# Sequence changes in a minibinder against a Rickettsia typhi FAD-binding domain

The target is the FAD-binding PCMH-type domain of UDP-N-acetylenolpyruvoylglucosamine reductase from Rickettsia typhi.

Target sequence: KVGGNAEIFFKPFDSADLKSFLIQNNKKLPITTFGSGSNIIIRDGGIEGVVIKLGKNFNNIEFLDNHLIVGSSCLNYNLAKFCQANAISGFEFLVGIPGTIGGGVVMNAGAYGSAFQDIIVQIEALDFLGNFLTFTNKEIGFKYRGNNLPKDLILLKAIFKANKG

Starting binder sequence: GFKFHFGQIAKLSANDLKKLIKILKNAIKESKEQIEDAKDDEEEVEDFKGQLAFVEEELRKAEKFLAKQ

Predicted complex (target, then binder):
Amino acid sequence: KVGGNAEIFFKPFDSADLKSFLIQNNKKLPITTFGSGSNIIIRDGGIEGVVIKLGKNFNNIEFLDNHLIVGSSCLNYNLAKFCQANAISGFEFLVGIPGTIGGGVVMNAGAYGSAFQDIIVQIEALDFLGNFLTFTNKEIGFKYRGNNLPKDLILLKAIFKANKG
Amino acid sequence: GFKFHFGQIAKLSANDLKKLIKILKNAIKESKEQIEDAKDDEEEVEDFKGQLAFVEEELRKAEKFLAKQ
């Protein structure tokens, strides 16, 4: 039991900044992500470790070659609006799912008979050691209200199949 | 199965409009909770306020079309 440690709040500038922190931390301090489908966790015996919050620099939307490349901090409604403005079908269900893309992936969130598993091609993430990883739809292992991803991941981007129609 | 398309709200049945309204009302509740939870982060508050305004407008449209049924 380690008492008296202070909480560290970290809002990385970009993926390289986050990777550098994770390498330096080398799992010495426990990590909790905020705003990616989880709340800040306060544990008995004091507050320990690092709280990481991905901000606006992780909320970009790119449309390229019939794919949407979307930062995990992007709000679901913003992606829905983008798709509406660009005549991309299949993303309307997101209006019923407040929250971020990252949260939607983690929960396999769904509405109107659609869910994230129906539209995801792959995700990009960092593990807590700073390794960049990708997971295809199959490797994510979507299930009802969950997934089979390793627990110690920070989701960065989701890639969706996007058909203009 | 029930499917929702933004451009087709006027074509939804009364039953489908009622389902949509219920979902939108829940989304409004969640958006207000997100604004309260984020009140110390001005950027996040603005994002969730945008989300709330978007969902409120969709609710108004759905209720208007239901009233015409």

All structures and binding outcomes described here are computational predictions, not measurements.

(1) I23V/Q34M/F48Y is predicted to strengthen binding greatly over the starting binder and becomes the working design. In helix 2, M34 lies against target P98, which the glutamine only grazed, and V23 keeps the contact with target Y112. In helix 3, Y48 stays on target L75 and also reaches target S36. A nonpolar chain plausibly suits the proline ring, and a hydroxyl the serine's surroundings, though neither change is tested alone.

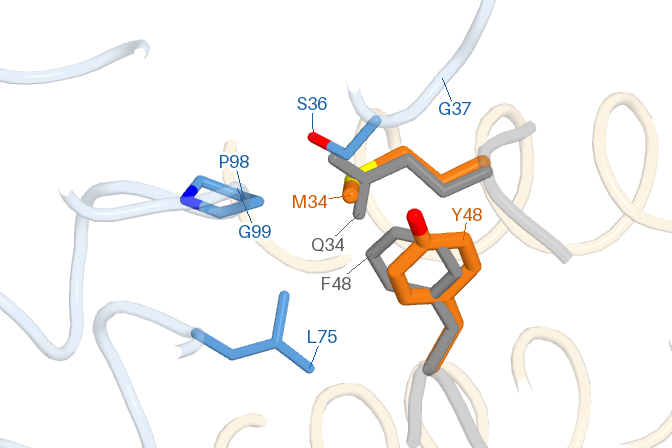
F48Y and Q34M near target S36, L75 and P98, with old side chains in gray, new ones in orange and target residues in blue. The close-ups each come from a single predicted structure, whose polar contacts are dashed; the discussion ignores those that don't recur across predictions.

(2) F6T/Q51F has far lower predicted affinity than the working design, and the mutant cannot be placed reliably on the target. Before the changes, loop residue F6 covers target A80, Q84, E92 and V95, while Q51 in helix 3 meets target Y77 and P98 and hydrogen-bonds to the target G99 backbone. Threonine offers much less nonpolar surface, and a phenyl ring cannot make that bond, so either change could be responsible.

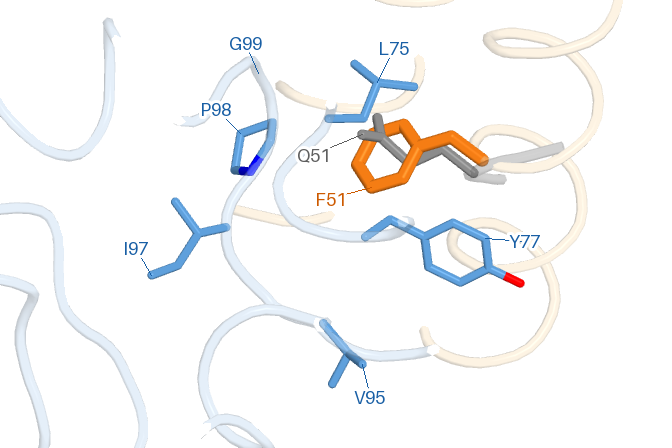
Q51F among target Y77, V95, P98 and G99.

(3) H5S/D16R/K18R leaves predicted affinity about the same and is not kept. Loop residue 5 gives up target S89 and only brushes target E92, while positions 16 and 18 in helix 2 have no lasting partner before or after. The histidine contact appears dispensable.

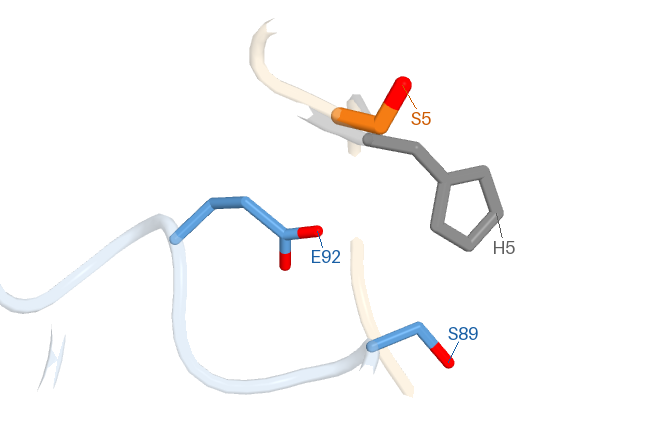
H5S beside target S89 and E92.

(4) F6I/D41Y/E43Y/E44Y is predicted to weaken binding sharply. The smaller I6 no longer reaches target A80, and replacing loop residue D41 and helix 3 residue E44 removes their salt bridges to target K53. The tyrosines find contacts around target F9, K53 and K56 as the binder shifts, but these apparently do not repay the loss of charge pairing, the F6 ring, or both.

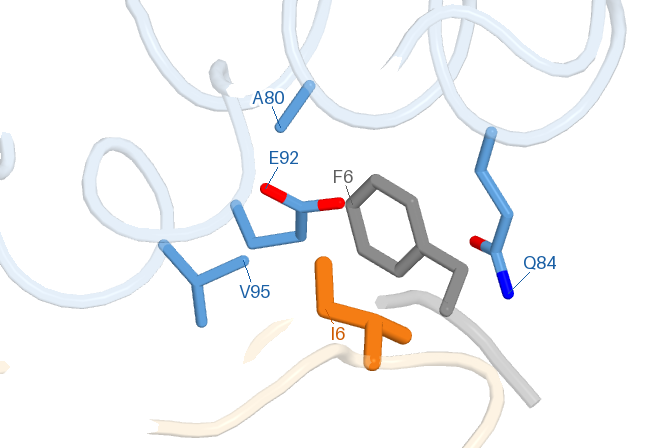
F6I with target A80, Q84, E92 and V95.

(5) With F6S/D37T/E43V, predicted affinity is much lower. S6 touches target Q84 and makes a backbone hydrogen bond with target E92, but leaves target A80 and V95. In helix 3, V43 loses target K56, and position 37 in helix 2 remains unengaged. Uncovering the nonpolar patch beneath F6 is a likely cost.

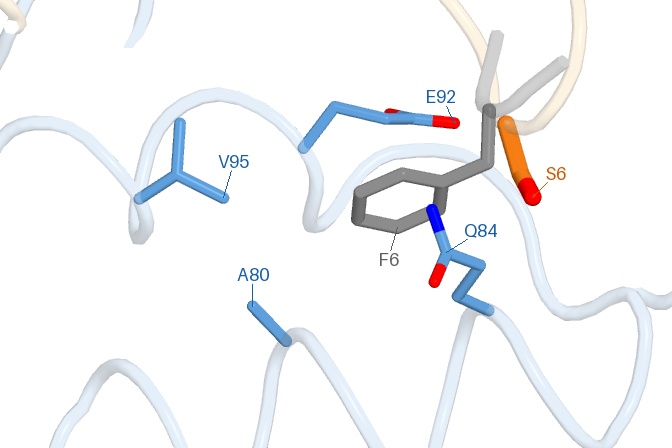
F6S with target A80, Q84, E92 and V95.

(6) F4N/K19V/E43D has little effect on predicted binding, so the working design stands. Loop residue 4 trades contact with target E92 for hydrogen bonding to target S114. V19 in helix 2 stays against target Y112, and D43 forms a salt bridge with target K56. Binder F6 meanwhile exchanges target A80 and Q84 for F93 and Y112, so gains and losses may cancel.

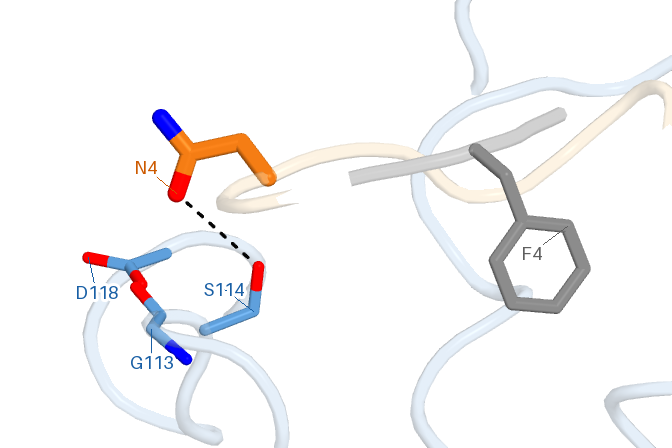
F4N near target G113, S114 and D118, with the old binder overlaid on the new pose.

(7) H5R/E44D/D47F lowers predicted affinity steeply, and no dependable binding mode emerges. In the working design, D47 of helix 3 pairs with target K56 and rests on target L75. Phenylalanine removes that charge and adds bulk, a harsher change than shortening the acid that faces target K53. Arginine at position 5, previously beside target S89, may also contribute.

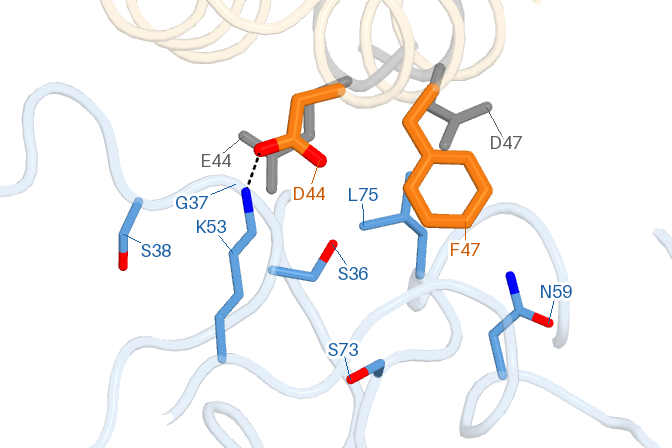
D47F and E44D near target S36, K53 and L75.

(8) For D41W/Q51W/V55W/E58I, binding is predicted to be far weaker, and the binder's placement is uncertain. The changes remove the D41 charge that pairs with target K53 and the Q51 amide that bonds to target G99. Positions 55 and 58 of helix 3 both lie by target V95, and tryptophans at 51 and 55 may overcrowd this face of the helix.

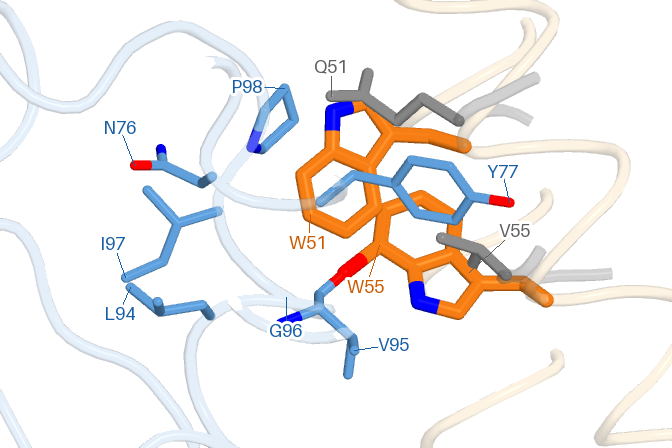
Q51W and V55W near target Y77, V95 and P98.

(9) H5S/D16R/K19E/E30Q has higher predicted affinity and becomes the working design. R16 now makes a backbone hydrogen bond with target Y112, which keeps its contact with binder position 19, gains binder F4 and loses binder V23. Q30 in helix 2 remains on target P98, while S5 leaves target S89. Mutant 3 also carries H5S/D16R without benefit, which points to K19E or E30Q. An acid at 19 might orient R16, a helical turn away, or a neutral amide might sit better on the proline.

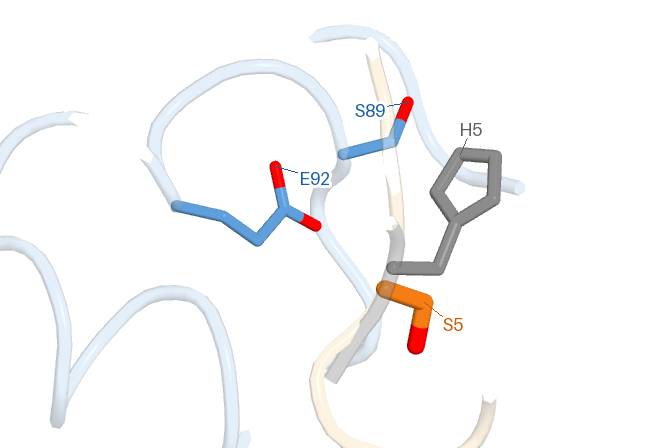
H5S near target S89 and E92.

(10) E44D/E58V is predicted to strengthen binding, and both changes are carried forward. E58 has no persistent contact at this stage, whereas V58 settles against target V95, a reasonable match of nonpolar side chains. D44 preserves the salt bridge to target K53 with less packing. The result suggests that E44D alone does not explain mutant 7.

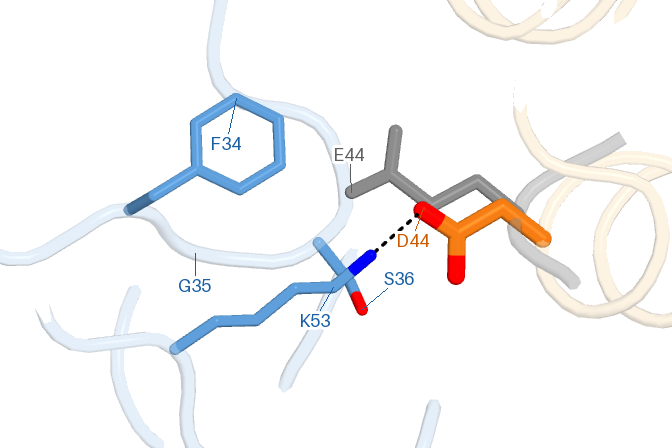
E44D with target F34, S36 and K53.

(11) R16I/G50Y/F54Y gives a large drop in predicted affinity, with no trustworthy model of the complex. It removes the arginine that bonds to and lies against target Y112. In helix 3, G50 skims target Y77 and F54 fits against target Y77, K81 and V95, so an added ring at 50 or hydroxyl at 54 may lack room.

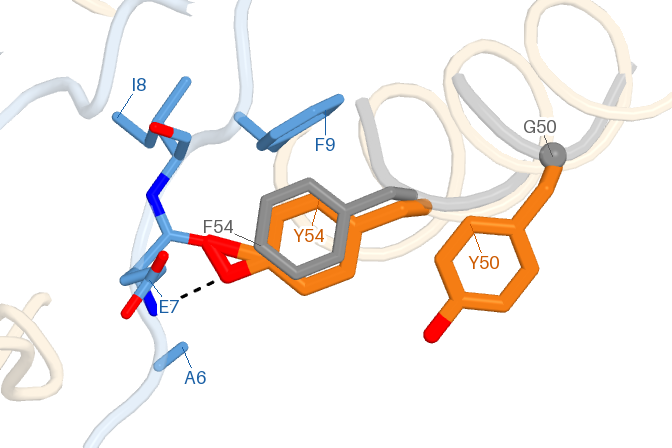
F54Y and G50Y near target E7, I8 and F9, with the old binder overlaid on the new pose.

(12) S5Y/F6I/M34Q is expected to weaken binding greatly, and the mutant finds no well-defined position. It takes the F6 ring from target Q84, E92 and V95, returns a polar amide to the site beside target P98, and enlarges a residue that hardly meets target E92. Poorer nonpolar packing at 6 and 34 would be consistent with mutants 4 and 1.

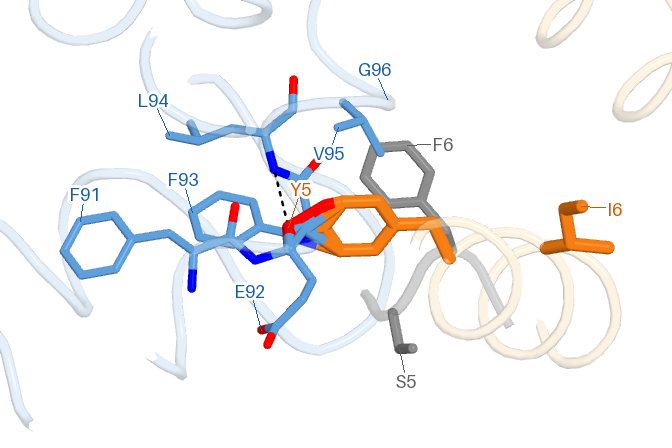
S5Y and F6I near target E92, F93 and V95, with the old binder overlaid on the new pose.

(13) With K3H/Q30F/S31M, predicted affinity is far lower and the bound arrangement is unresolved. In the working design, loop residue K3 touches target G90, while Q30 lies on target P98 and its helix 2 neighbor S31 grazes it. Although the proline is nonpolar, larger side chains here may hold the helix away from it.

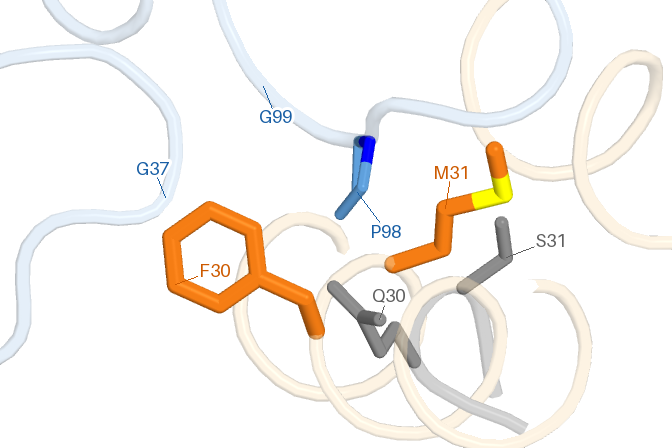
Q30F and S31M beside target G37, P98 and G99.

(14) F2E/K18R/I28V raises predicted affinity slightly and becomes the working design. Loop residue 2 loses its contact with target Y112, and positions 18 and 28 in helix 2 have no stable target partner in either form. The contacts do not explain this small gain.

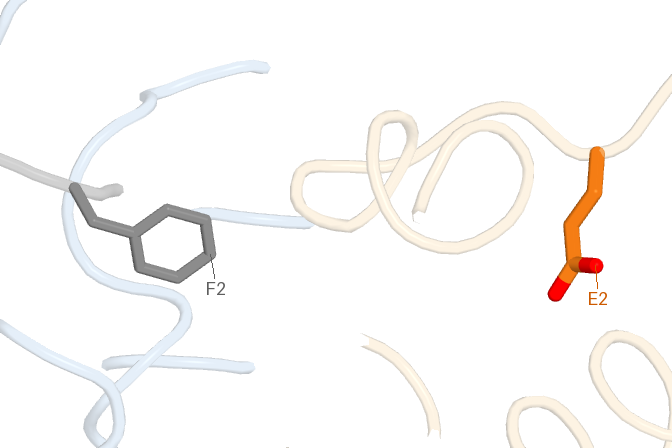
F2E with the old binder overlaid on the new pose and no target residue near enough to draw.

(15) F4L/L12F/G50W is predicted to weaken binding substantially. In the loop, L4 gains contact with target E92 and Y112, while position 12 loses its faint touch on target Y112. W50, like the glycine, only skims target Y77. Binder R16 and E19 both leave target Y112, and this rearrangement may outweigh new polar bonds from binder K3 and L20.

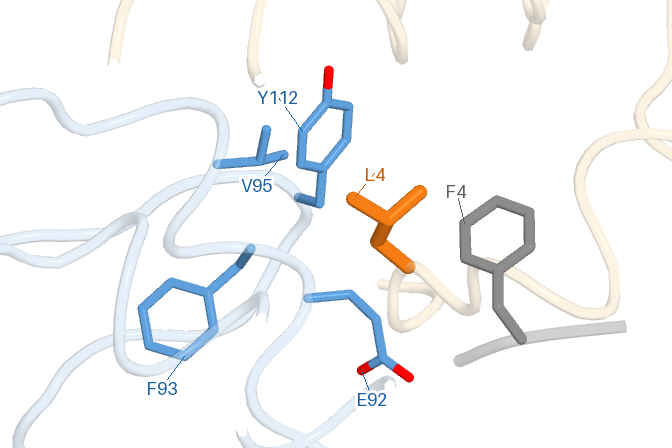
F4L near target E92, V95 and Y112, with the old binder overlaid on the new pose.

(16) V23I/Q30E/D44E leaves predicted affinity essentially unchanged and is not adopted. All are returns to starting residues: I23 regains target Y112, E30 stays on target P98, and E44 still pairs with target K53. This hints that the gains in mutants 1, 9 and 10 owe more to their other changes, although new contacts with target N39 and K56 could mask a loss.

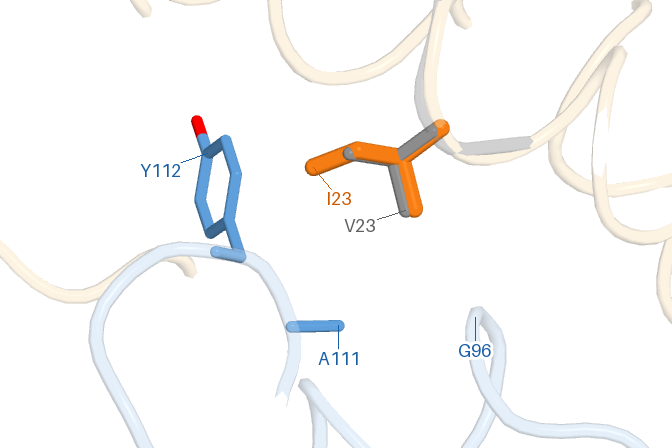
V23I beside target G96, A111 and Y112.

(17) L20T/A27F/S31V has much lower predicted affinity and yields no convincing complex. In helix 2 of the working design, L20 leans on target Y112, A27 sits against target G96 and P98, and S31 is at the edge of that proline. A phenyl ring probably cannot fit where the alanine does, and threonine offers the tyrosine less nonpolar surface.

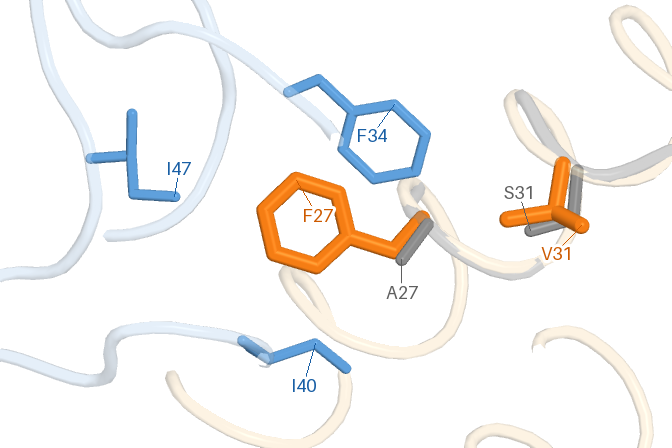
A27F and S31V near target F34, I40 and I47, with the old binder overlaid on the new pose.

(18) E19R/L20I/A38L is predicted to weaken binding severely. R19 and I20 make backbone hydrogen bonds with target Y112, but binder R16 loses its hold there and binder L24 leaves target V95. Position 38 in helix 2 stays unengaged. Repulsion between R19 and R16 is possible, though lysine at 19 is tolerated beside R16 in mutant 3, and the β-branched I20 might instead disturb how the helix sits.

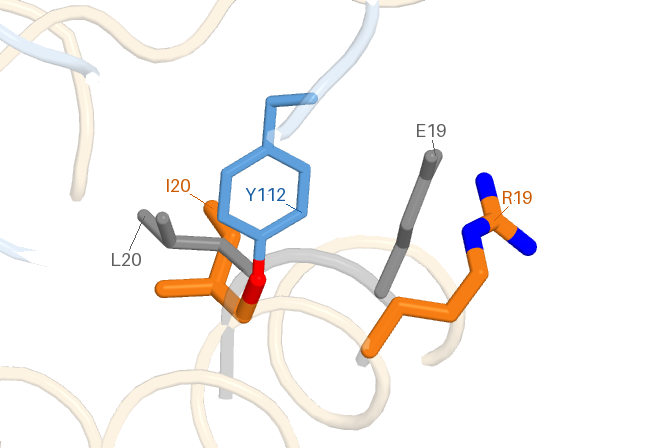
L20I and E19R beside target Y112.

The best design overall is mutant 14, whose predicted affinity is far higher than that of the starting binder and whose interface is modelled with confidence. It carries F2E/H5S/D16R/K18R/K19E/I23V/I28V/E30Q/Q34M/E44D/F48Y/E58V, accumulated from mutants 1, 9, 10 and 14.

Final binder sequence: GEKFSFGQIAKLSANRLRELIKVLKNAVKQSKEMIEDAKDDEEDVEDYKGQLAFVEEVLRKAEKFLAKQ

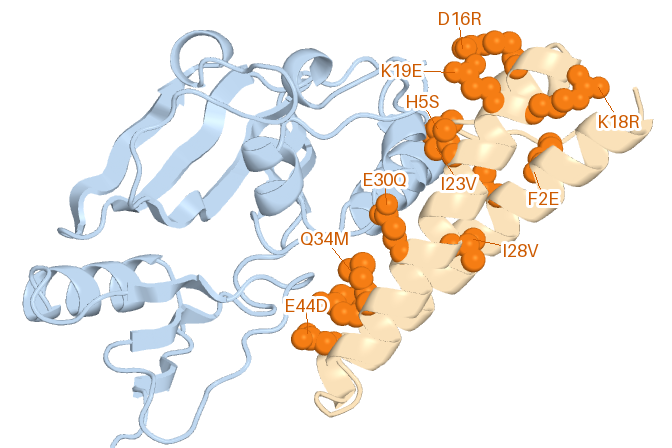
The final complex, with the target in pale blue, the binder in pale orange and side chains that differ from the start as orange spheres.

The predictions favor a binder that covers the target surface from V95 to P98 with closely fitting, mostly nonpolar side chains. Binder F6, L24, F54 and V58 surround target V95, while a small A27 and a flexible M34 meet target P98, joined by glutamine or glutamate at 30. Polar groups are favored where they have a partner: the Q51 amide at the target G99 backbone, Y48 at the target G37 backbone beside target L75, and acids at 41 and 44 by target K53 and at 43 by target K11. Either acid appears to serve at 44. Target Y112 is held by binder R16, E19 and L20.

The predictions disfavor mutants that shrink F6, replace Q51 with an aromatic residue, strip the acids facing the target's lysines, or draw R16 away from target Y112. They also disfavor bulky additions at binder positions 27, 30, 31, 50 and 55, where the helices already run close to the target. Because every mutant combines several changes, these preferences for single positions remain inferences.